Designing a minibinder against a bacterial pentapeptide repeat protein

The target was a bacterial pentapeptide repeat-containing protein.

Target sequence: MSLIDASSLTLMLAAHDDWMKSQGARGQLLTMTGCAVAGGDFRRAILDSVDFSKTDLKDCDFSEARLNTCRFTDARLNGCTLTGAELVDAMFNRSRVTGCVIGAANLRGSFWLKAELTGLDLSQALMDGAQFDGCTFNDIVWPATLPGMLRLHDCRGDLP

Starting binder sequence: MSDAEEFHEFFLRLIRLLEKFARRFLRGADRDAAQRLIDEGGEVAAEFERLSPAEQEEAAREMRERRDEIFDFLDRQ

In silico complex, binder last:
């Protein structure tokens, strides 16, 4: 597990921006696989399709970040903030998401195979088309009216 | 809509996502491997609407296996 400090993260994010703007001619595509970040500042970052697999993210701020189609497979998110984040079609397979501030995060079409979700307020989350298969839910606040095409299959725990 | 029908719609979306990912990020042998998964998934999902309910349940089970293969592939990228 590679620990990423704040200055390294800043440089990595800048290199990713260069990579995106130059279509790969400059910079470097961000890869977070197997990294650990505490208190990371990802606010408003453009990170669509980035691989966060097996990443340990503690107290990171993803407010208003673009994370569409990102992979959080086998990732751990503890105490992170996702307020206003765009996570359309993001993959959270086998992830553990604990004590995160979700707010009105856009989780439409997201994939959750065998994930563990604990201590989350999902009442304002946009979850149309989200797929939860084999998940465990603990201490969840669900929306009063479930989103259209939300799918829960073989899930257990604090179900809606 | 039945569980099998809902999963079929989900599975088609997953195939489309794999196609977009492969086109944008993959080259050479990795791109070819993704294309094989796309093609195999499409074959399993083909003609779903014409299947009996029992056949749709079996197709859904096979599509779940292909889903797992697609996610395993993506995990390696």
């Amino acid at each position: 597990m590679s620990l990423i400090d704040a200055s390294s993260l800043t440089l990595m994010l800048a290199a990713h921006d260069d990579w995106m703007k130059s279509q790969g001619a400059r910079g470097q595509l961000l890869t977070m696989t197997g990294c650990a970040v505490a208190g990371g500042d990802f606010r408003r970052a453009i990170l669509d399709s980035v691989d966060f697999s097996k990443t340990d993210l503690k107290d990171c701020d993803f407010s208003e970040a673009r994370l569409n189609t990102c992979r959080f497979t086998d990732a751990r998110l503890n105490g992170c903030t996702l307020t206003g984040a765009e996570l359309v079609d993001a993959m959270f397979n086998r992830s553990r998401v604990t004590g995160c501030v979700i707010g009105a995060a856009n989780l439409r079409g997201s994939f959750w195979l065998k994930a563990e979700l604990t201590g989350l307020d999902l009442s304002q989350a946009l979850m149309d088309g989200a797929q939860f298969d084999g998940c465990t839910f603990n201490d969840i606040v669900w929306p009063a009216t479930l989103p259209g095409m939300l799918r829960l299959h073989d899930c257990r725990g604090d179900l809606p | 809509m039945s569980d099998a029908e809902e999963f079929h719609e989900f599975f088609l979306r997953l195939i489309r996502l794999l196609e977009k990912f492969a086109r944008r990020f993959l080259r050479g042998a990795d791109r070819d491997a993704a294309q094989r998964l796309i093609d195999e998934g499409g074959e399993v999902a083909a003609e779903f609407e014409r299947l009996s309910p029992a056949e749709q349940e079996e197709a859904a089970r096979e599509m779940r296996e292909r889903r797992d293969e697609i996610f395993d592939f993506l995990d390696r990228q």

All structures and binding effects here were predicted, not measured, and may be mistaken.

1. The first mutant combined E9R and F10M on the binder's first helix. E9 had grazed target M149, and F10 had rested against target F111 and Q131. Together they were predicted to improve binding greatly, and this mutant became the parent sequence. The new side chains met the same partners as the old, so the contacts did not explain the gain. Flexible methionine may have fitted better than a rigid ring.

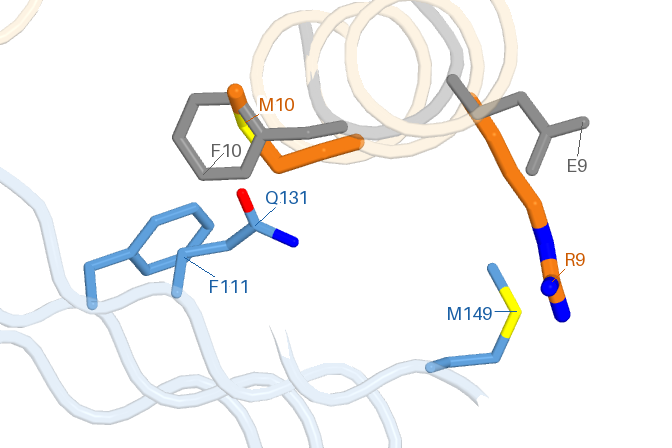
F10M and E9R near target F111, Q131 and M149, with old side chains in gray, new ones in orange and target residues in blue. Only one of the repeated predictions is pictured each time, with dashes for its possible hydrogen bonds; a bond that most other predictions lack is treated as absent in the text.

2. Next came F21W and R67E. Binder F21 had leaned on target R71, while R67 formed a salt bridge with target D133. The pair was predicted to impair binding and was dropped. W21 added contact with target M91 and a hydrogen bond to the D89 backbone, and E67 paired with target R151. However, the binder shifted, parting its M10 from target F111 and its F71 from target M91, which may have outweighed the additions.

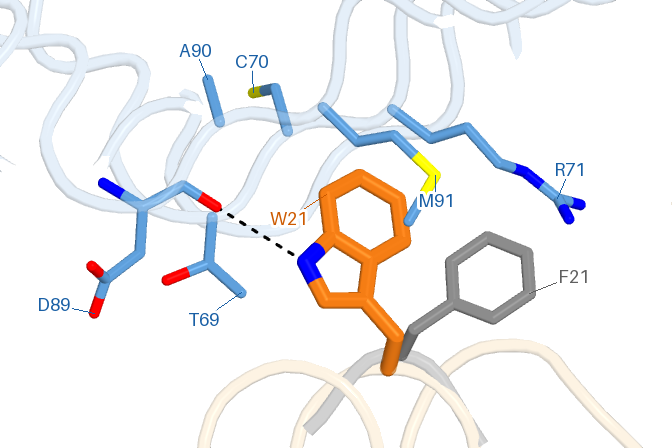
F21W near target R71, D89 and M91, with the models superimposed.

3. L17K replaced a leucine lying against target D89 and F111, and D75S removed an acid paired with target R94. Binding was predicted to be impaired, so the parent sequence stayed. The binder took up a different pose, with K17 making a salt bridge to D89 and a hydrogen bond to the target's G109 backbone. S75 kept a backbone hydrogen bond with R94 but could not pair with its charge, a plausible cost.

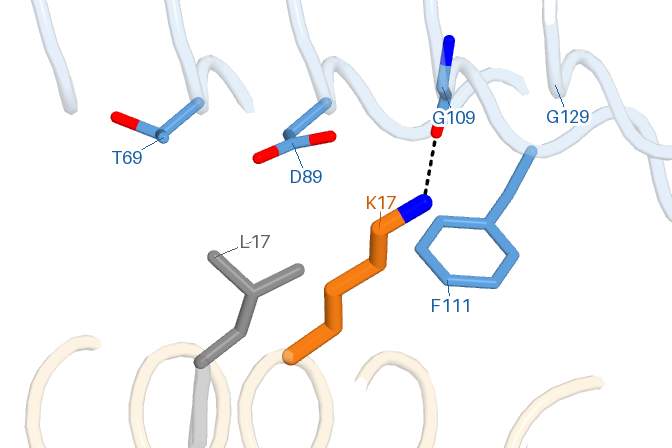
L17K among target D89, G109 and F111.

4. This mutant carried L17R and R24H. Binder L17 had touched target D89 and F111, whereas R24 only brushed target M20 and S49. A large impairment of binding was predicted. In a shifted pose, H24 hydrogen-bonded to S49 and R17 to the target's G109 backbone. Binder R13 lost its own bonds to G109 and D89, and M10 left F111, suggesting that the new arginine displaced a useful neighbor.

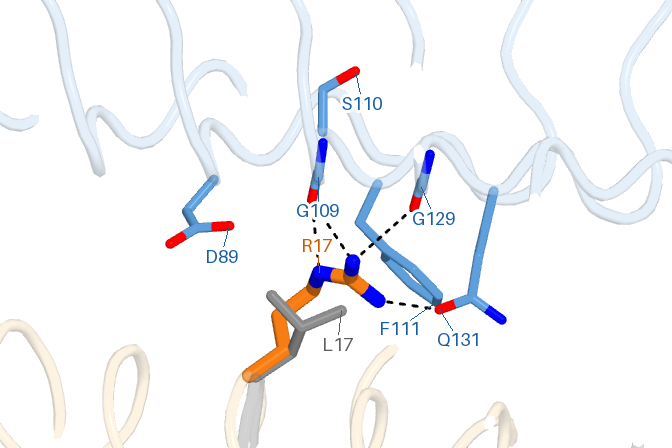
L17R near target D89, G109 and F111, with the models superimposed.

5. R13Y was tried with D75E. Binder R13 had formed a salt bridge with target D89 and hydrogen bonds to the backbone of G109 and G129, while D75 paired with target R94. The combination was predicted to impair binding. Y13 lay against both glycines without those bonds, and E75 paired with target K114 instead. As the binder shifted, its R67 also lost target D133, so the cost probably came from several places.

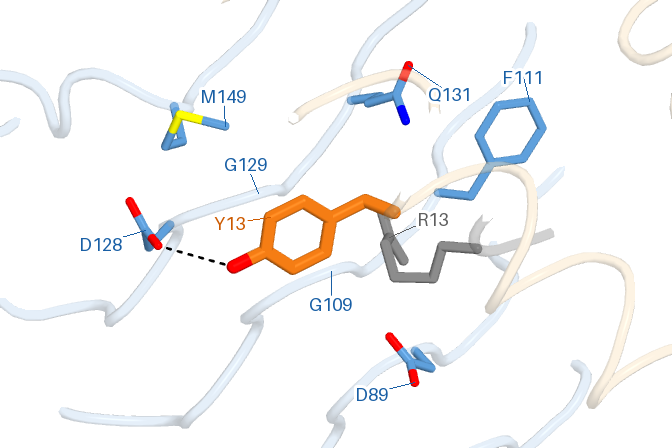
R13Y beside target D89, G109 and G129.

6. M10F restored the starting residue where methionine touched target F111 and Q131, and R64H changed a third-helix arginine at the fringe of target D133 and H153. These mutations were predicted to impair binding severely. F10 contacted Q131 but not F111, and H64 just reached target R151. This was consistent with methionine suiting position 10, though the histidine could also have been responsible.

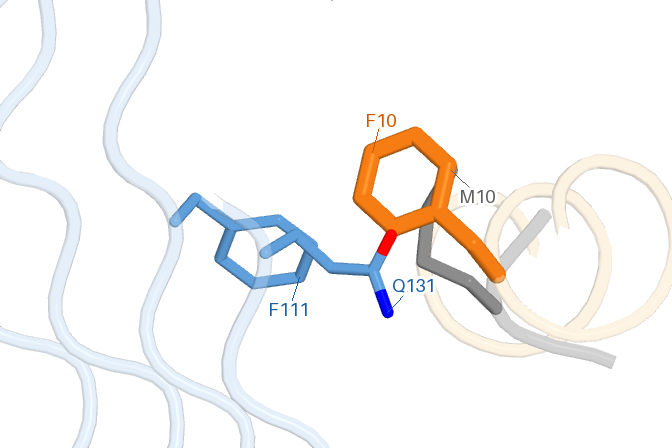
M10F next to target F111 and Q131.

7. F21Y added a hydroxyl to the ring resting on target R71, and D75E lengthened the acid paired with target R94. Even these conservative mutations were predicted to impair binding. Y21 made only faint contact with R71, and binder L74 lost its backbone hydrogen bond to that residue. E75 kept the salt bridge but came close to target D74, where like charges may have repelled.

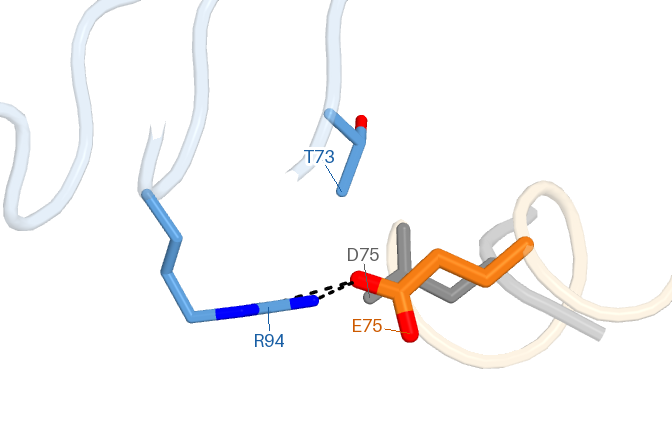
D75E beside target T73 and R94.

8. In the mutant with E6L and D75T, one acid had skimmed target M149 and the other had paired with target R94. The prediction was for greatly impaired binding. L6 settled against M149, but T75 held R94 only through a backbone hydrogen bond. The binder moved, costing M10 its contact with target F111 and R13 its bonds to target D89 and G109. The new hydrophobic contact apparently could not compensate.

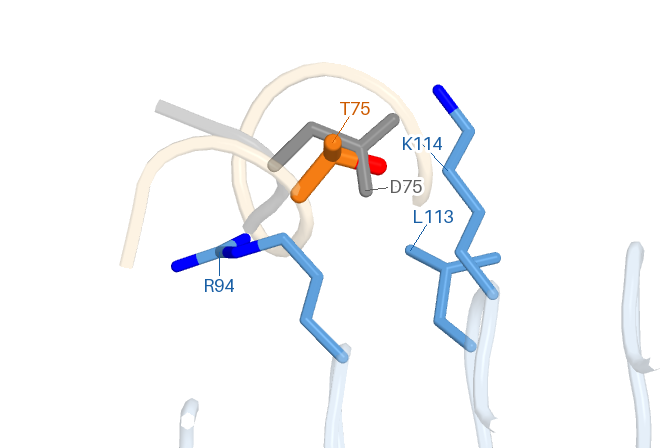
D75T near target R94, L113 and K114, with the models superimposed.

9. E6R reversed the charge near target M149, and L17I reshaped the side chain against target D89 and F111. This pair was predicted to improve binding and was carried into the parent sequence. R6 hydrogen-bonded to the target's G148 backbone and lay along R151, while I17 kept leucine's partners. Binder D3 and D75 also gained hydrogen bonds to target H153 and T73, respectively. Arginine's reach may have helped, but neither mutation was tested alone.

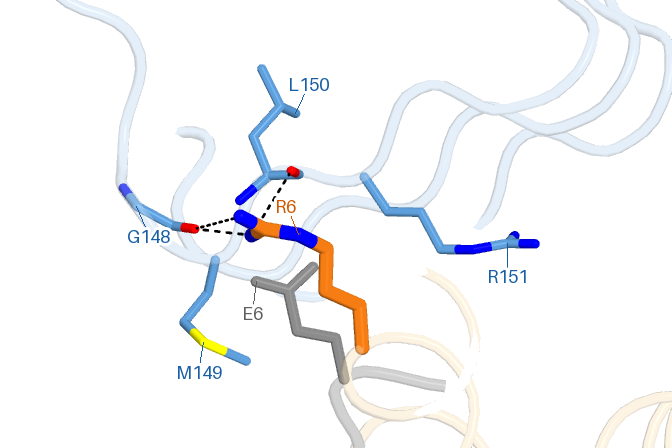
E6R alongside target G148, M149 and R151.

10. I17D and F25N made two hydrophobic positions polar. I17 had sat against target D89 and F111, and F25 against target W19 and S49. Binding was predicted to be badly impaired, and the mutant could not be placed reliably on the target. An aspartate beside D89 would be expected to repel it, and asparagine would offer W19 little nonpolar surface.

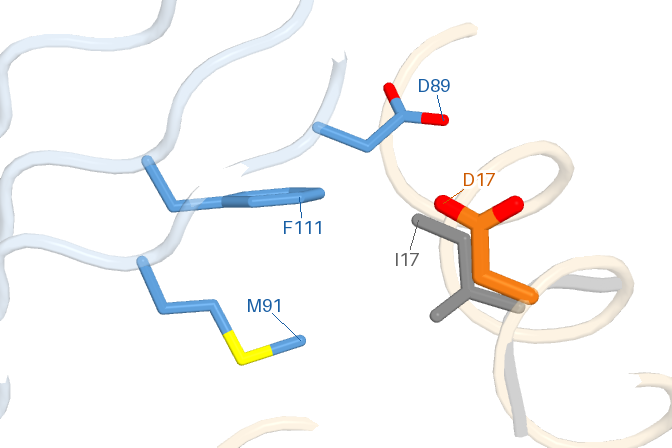
I17D near target D89, M91 and F111, overlaid on the parent's pose.

11. F25L and L74A both made side chains smaller. Binder F25 had covered target W19 and S49, while L74 touched target M91 and hydrogen-bonded to R71 through the backbone. The two were predicted to impair binding heavily. L25 found no consistent partner, and A74 kept the backbone bond but lost M91. Binder D75 also came away from target T73. The smaller residues probably could not span the gaps.

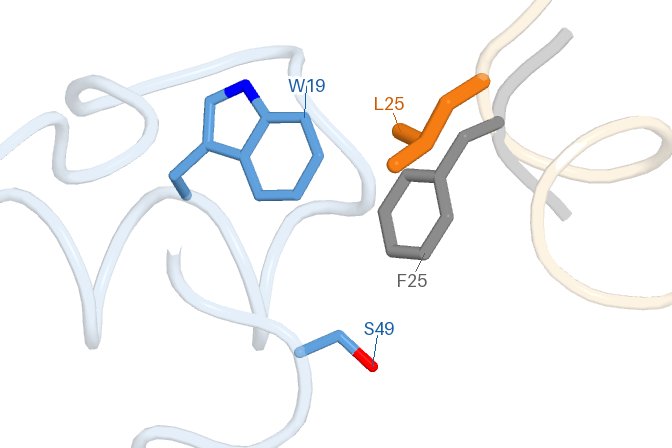
F25L opposite target W19 and S49.

12. F25L was then paired with D75E, altering the ring against target W19 and S49 and the aspartate bonded to target T73 and R94. Strongly impaired binding was predicted, with no dependable model of the complex. New contacts could not be read, but both mutations had appeared in earlier rejected mutants, hinting that the ring and the shorter acid fitted their sites better.

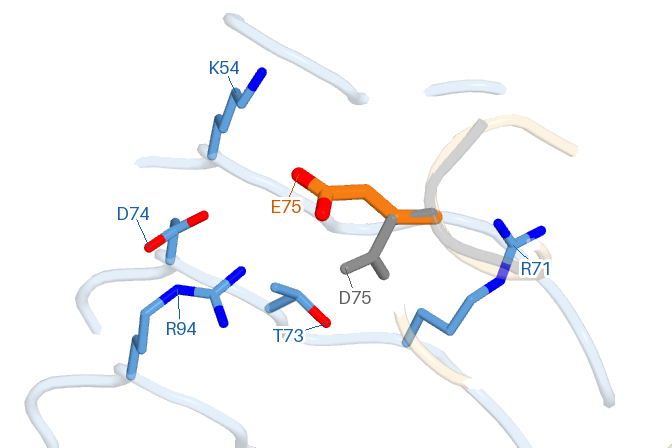
D75E near target T73, D74 and R94, overlaid on the parent's pose.

13. R6S and R67K replaced two binder arginines. R6 had engaged the target's G148 backbone and R151, and R67 had touched target L113 and paired with D133. This mutant was predicted to impair binding substantially. S6 only skimmed target Q131 and M149, and K67 scarcely reached L113 or D133. Binder D3 lost its hydrogen bond to target H153 too. Positive charge alone seemed insufficient at position 67, perhaps because lysine lacks arginine's broad hydrogen-bonding tip.

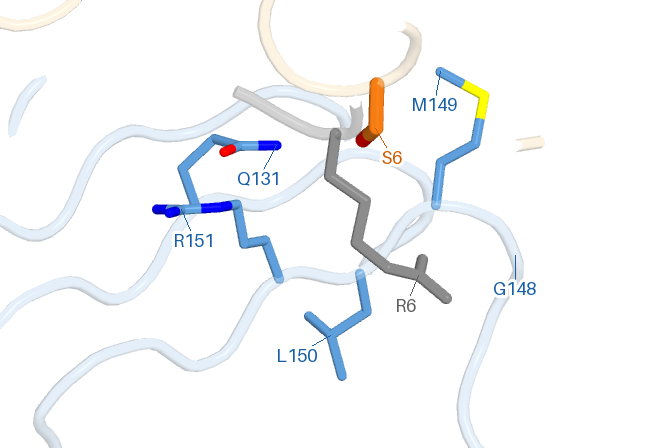
R6S near target G148, M149 and R151.

14. D3I and D75A removed acids at opposite ends of the binder sequence. D3 had bonded to target R151 and H153, and D75 to target T73 and R94. They were predicted to impair binding by a wide margin. I3 made no lasting contact, while A75 touched target L113 and kept a backbone hydrogen bond with R94. The binder slid and R6 lost its hold, suggesting that the salt bridges had helped fix its position.

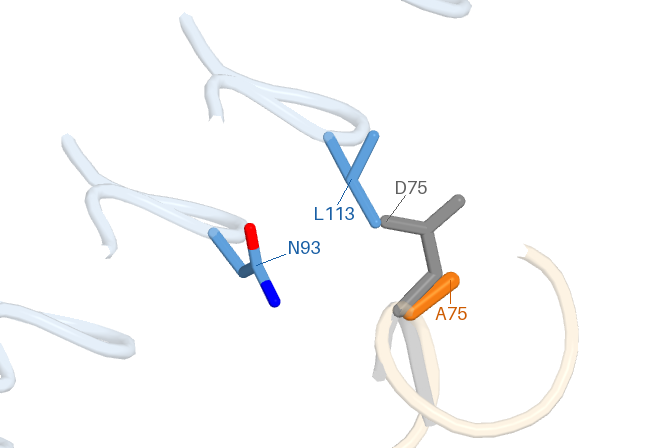
D75A near target N93 and L113, with the models superimposed.

15. M10Q and L14W changed residues a helical turn apart, both touching target F111, with M10 also reaching Q131. The pair was predicted to impair binding sharply, and no trustworthy arrangement emerged. Glutamine may have been too polar for this aromatic patch, or tryptophan too bulky.

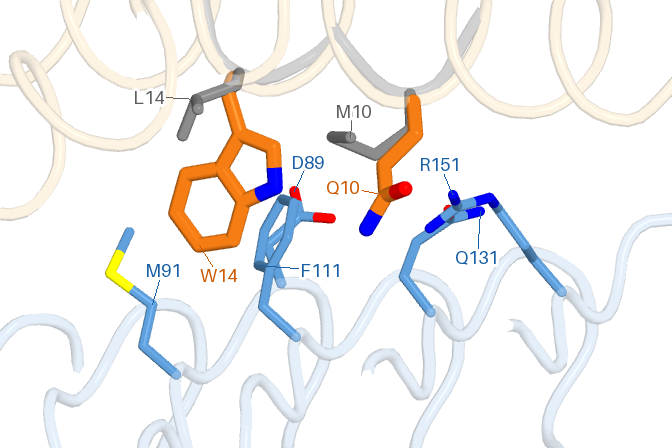
M10Q and L14W around target F111 and Q131, overlaid on the parent's pose.

16. M1T and D3H altered the binder's N-terminus, where M1 lay against target M149 and D3 bonded to target R151 and H153. Impaired binding was predicted. T1 and H3 kept only glancing contact with M149 and R151, respectively, and binder R6 traded target G148 and R151 for M149. Like isoleucine, histidine lacked the negative charge that probably made aspartate useful here.

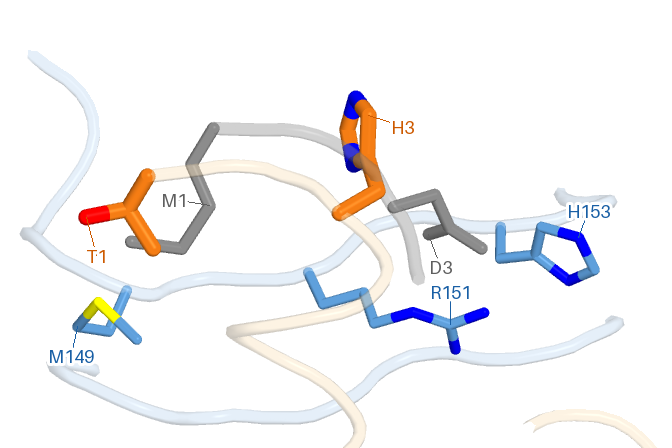
D3H and M1T near target M149, R151 and H153.

17. R64Q removed a positive charge close to target R151, and F71L replaced a binder ring spanning target M91, N93 and F111. The mutations were predicted to impair binding markedly. Q64 had no stable partner, and L71 retained only M91. Losing the ring's coverage likely outweighed any relief from charge repulsion, although the two effects were not separated.

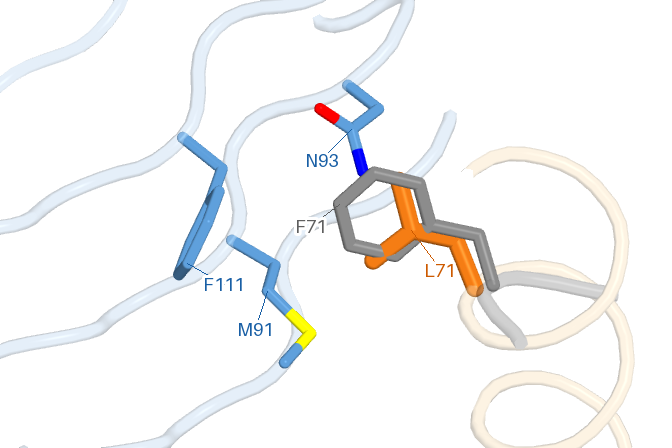
F71L facing target M91, N93 and F111.

18. L14D and R64Y replaced the leucine against target F111 and the arginine near target R151. A major impairment of binding was predicted, and the binder's placement was too uncertain to assign contacts. Burying an acid against F111 would be costly, which offered a likely explanation without excluding a role for the tyrosine.

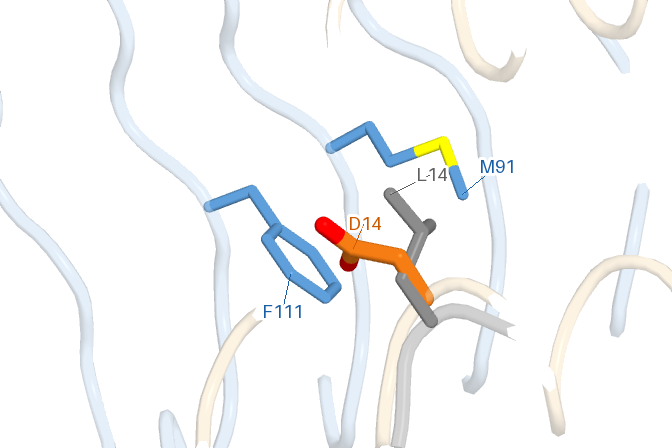
L14D near target M91 and F111, overlaid on the parent's pose.

The best design was mutant 9, carrying E6R, E9R, F10M and L17I. It was predicted to bind far better than the starting binder, with a confidently modelled interface.

Final binder sequence: MSDAERFHRMFLRLIRILEKFARRFLRGADRDAAQRLIDEGGEVAAEFERLSPAEQEEAAREMRERRDEIFDFLDRQ

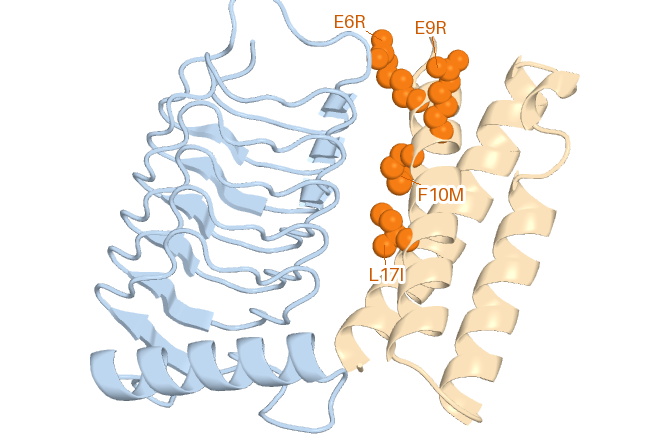
The final complex, with the target in pale blue, the binder in pale orange and side chains that differ from the start as orange spheres.

Since mutations came in pairs, the preferences at single positions remain inferences. The predictions favored a hydrophobic center, with binder M10, L14, I17 and F71 gathered around target F111, and F71 and L74 covering target M91. They also favored phenylalanine at binder position 25, against target W19 and S49, and keeping it at position 21.

Around that center, the predictions favored aspartate at binder position 3 for target R151 and H153, and at position 75 for target T73 and R94. Arginine was preferred at position 6 for the target's G148 backbone, at 13 for D89 and the G109 and G129 backbone, and at 67 for D133. Mutants that replaced binder R64 also fared worse, though its contacts did not show why.

The changes to avoid, by these predictions, were polar or charged residues at binder positions 10, 14 and 17, smaller side chains at 25, 71 and 74, and replacements for D75, even glutamate. New contacts that came with a shift away from the established ones were not favored.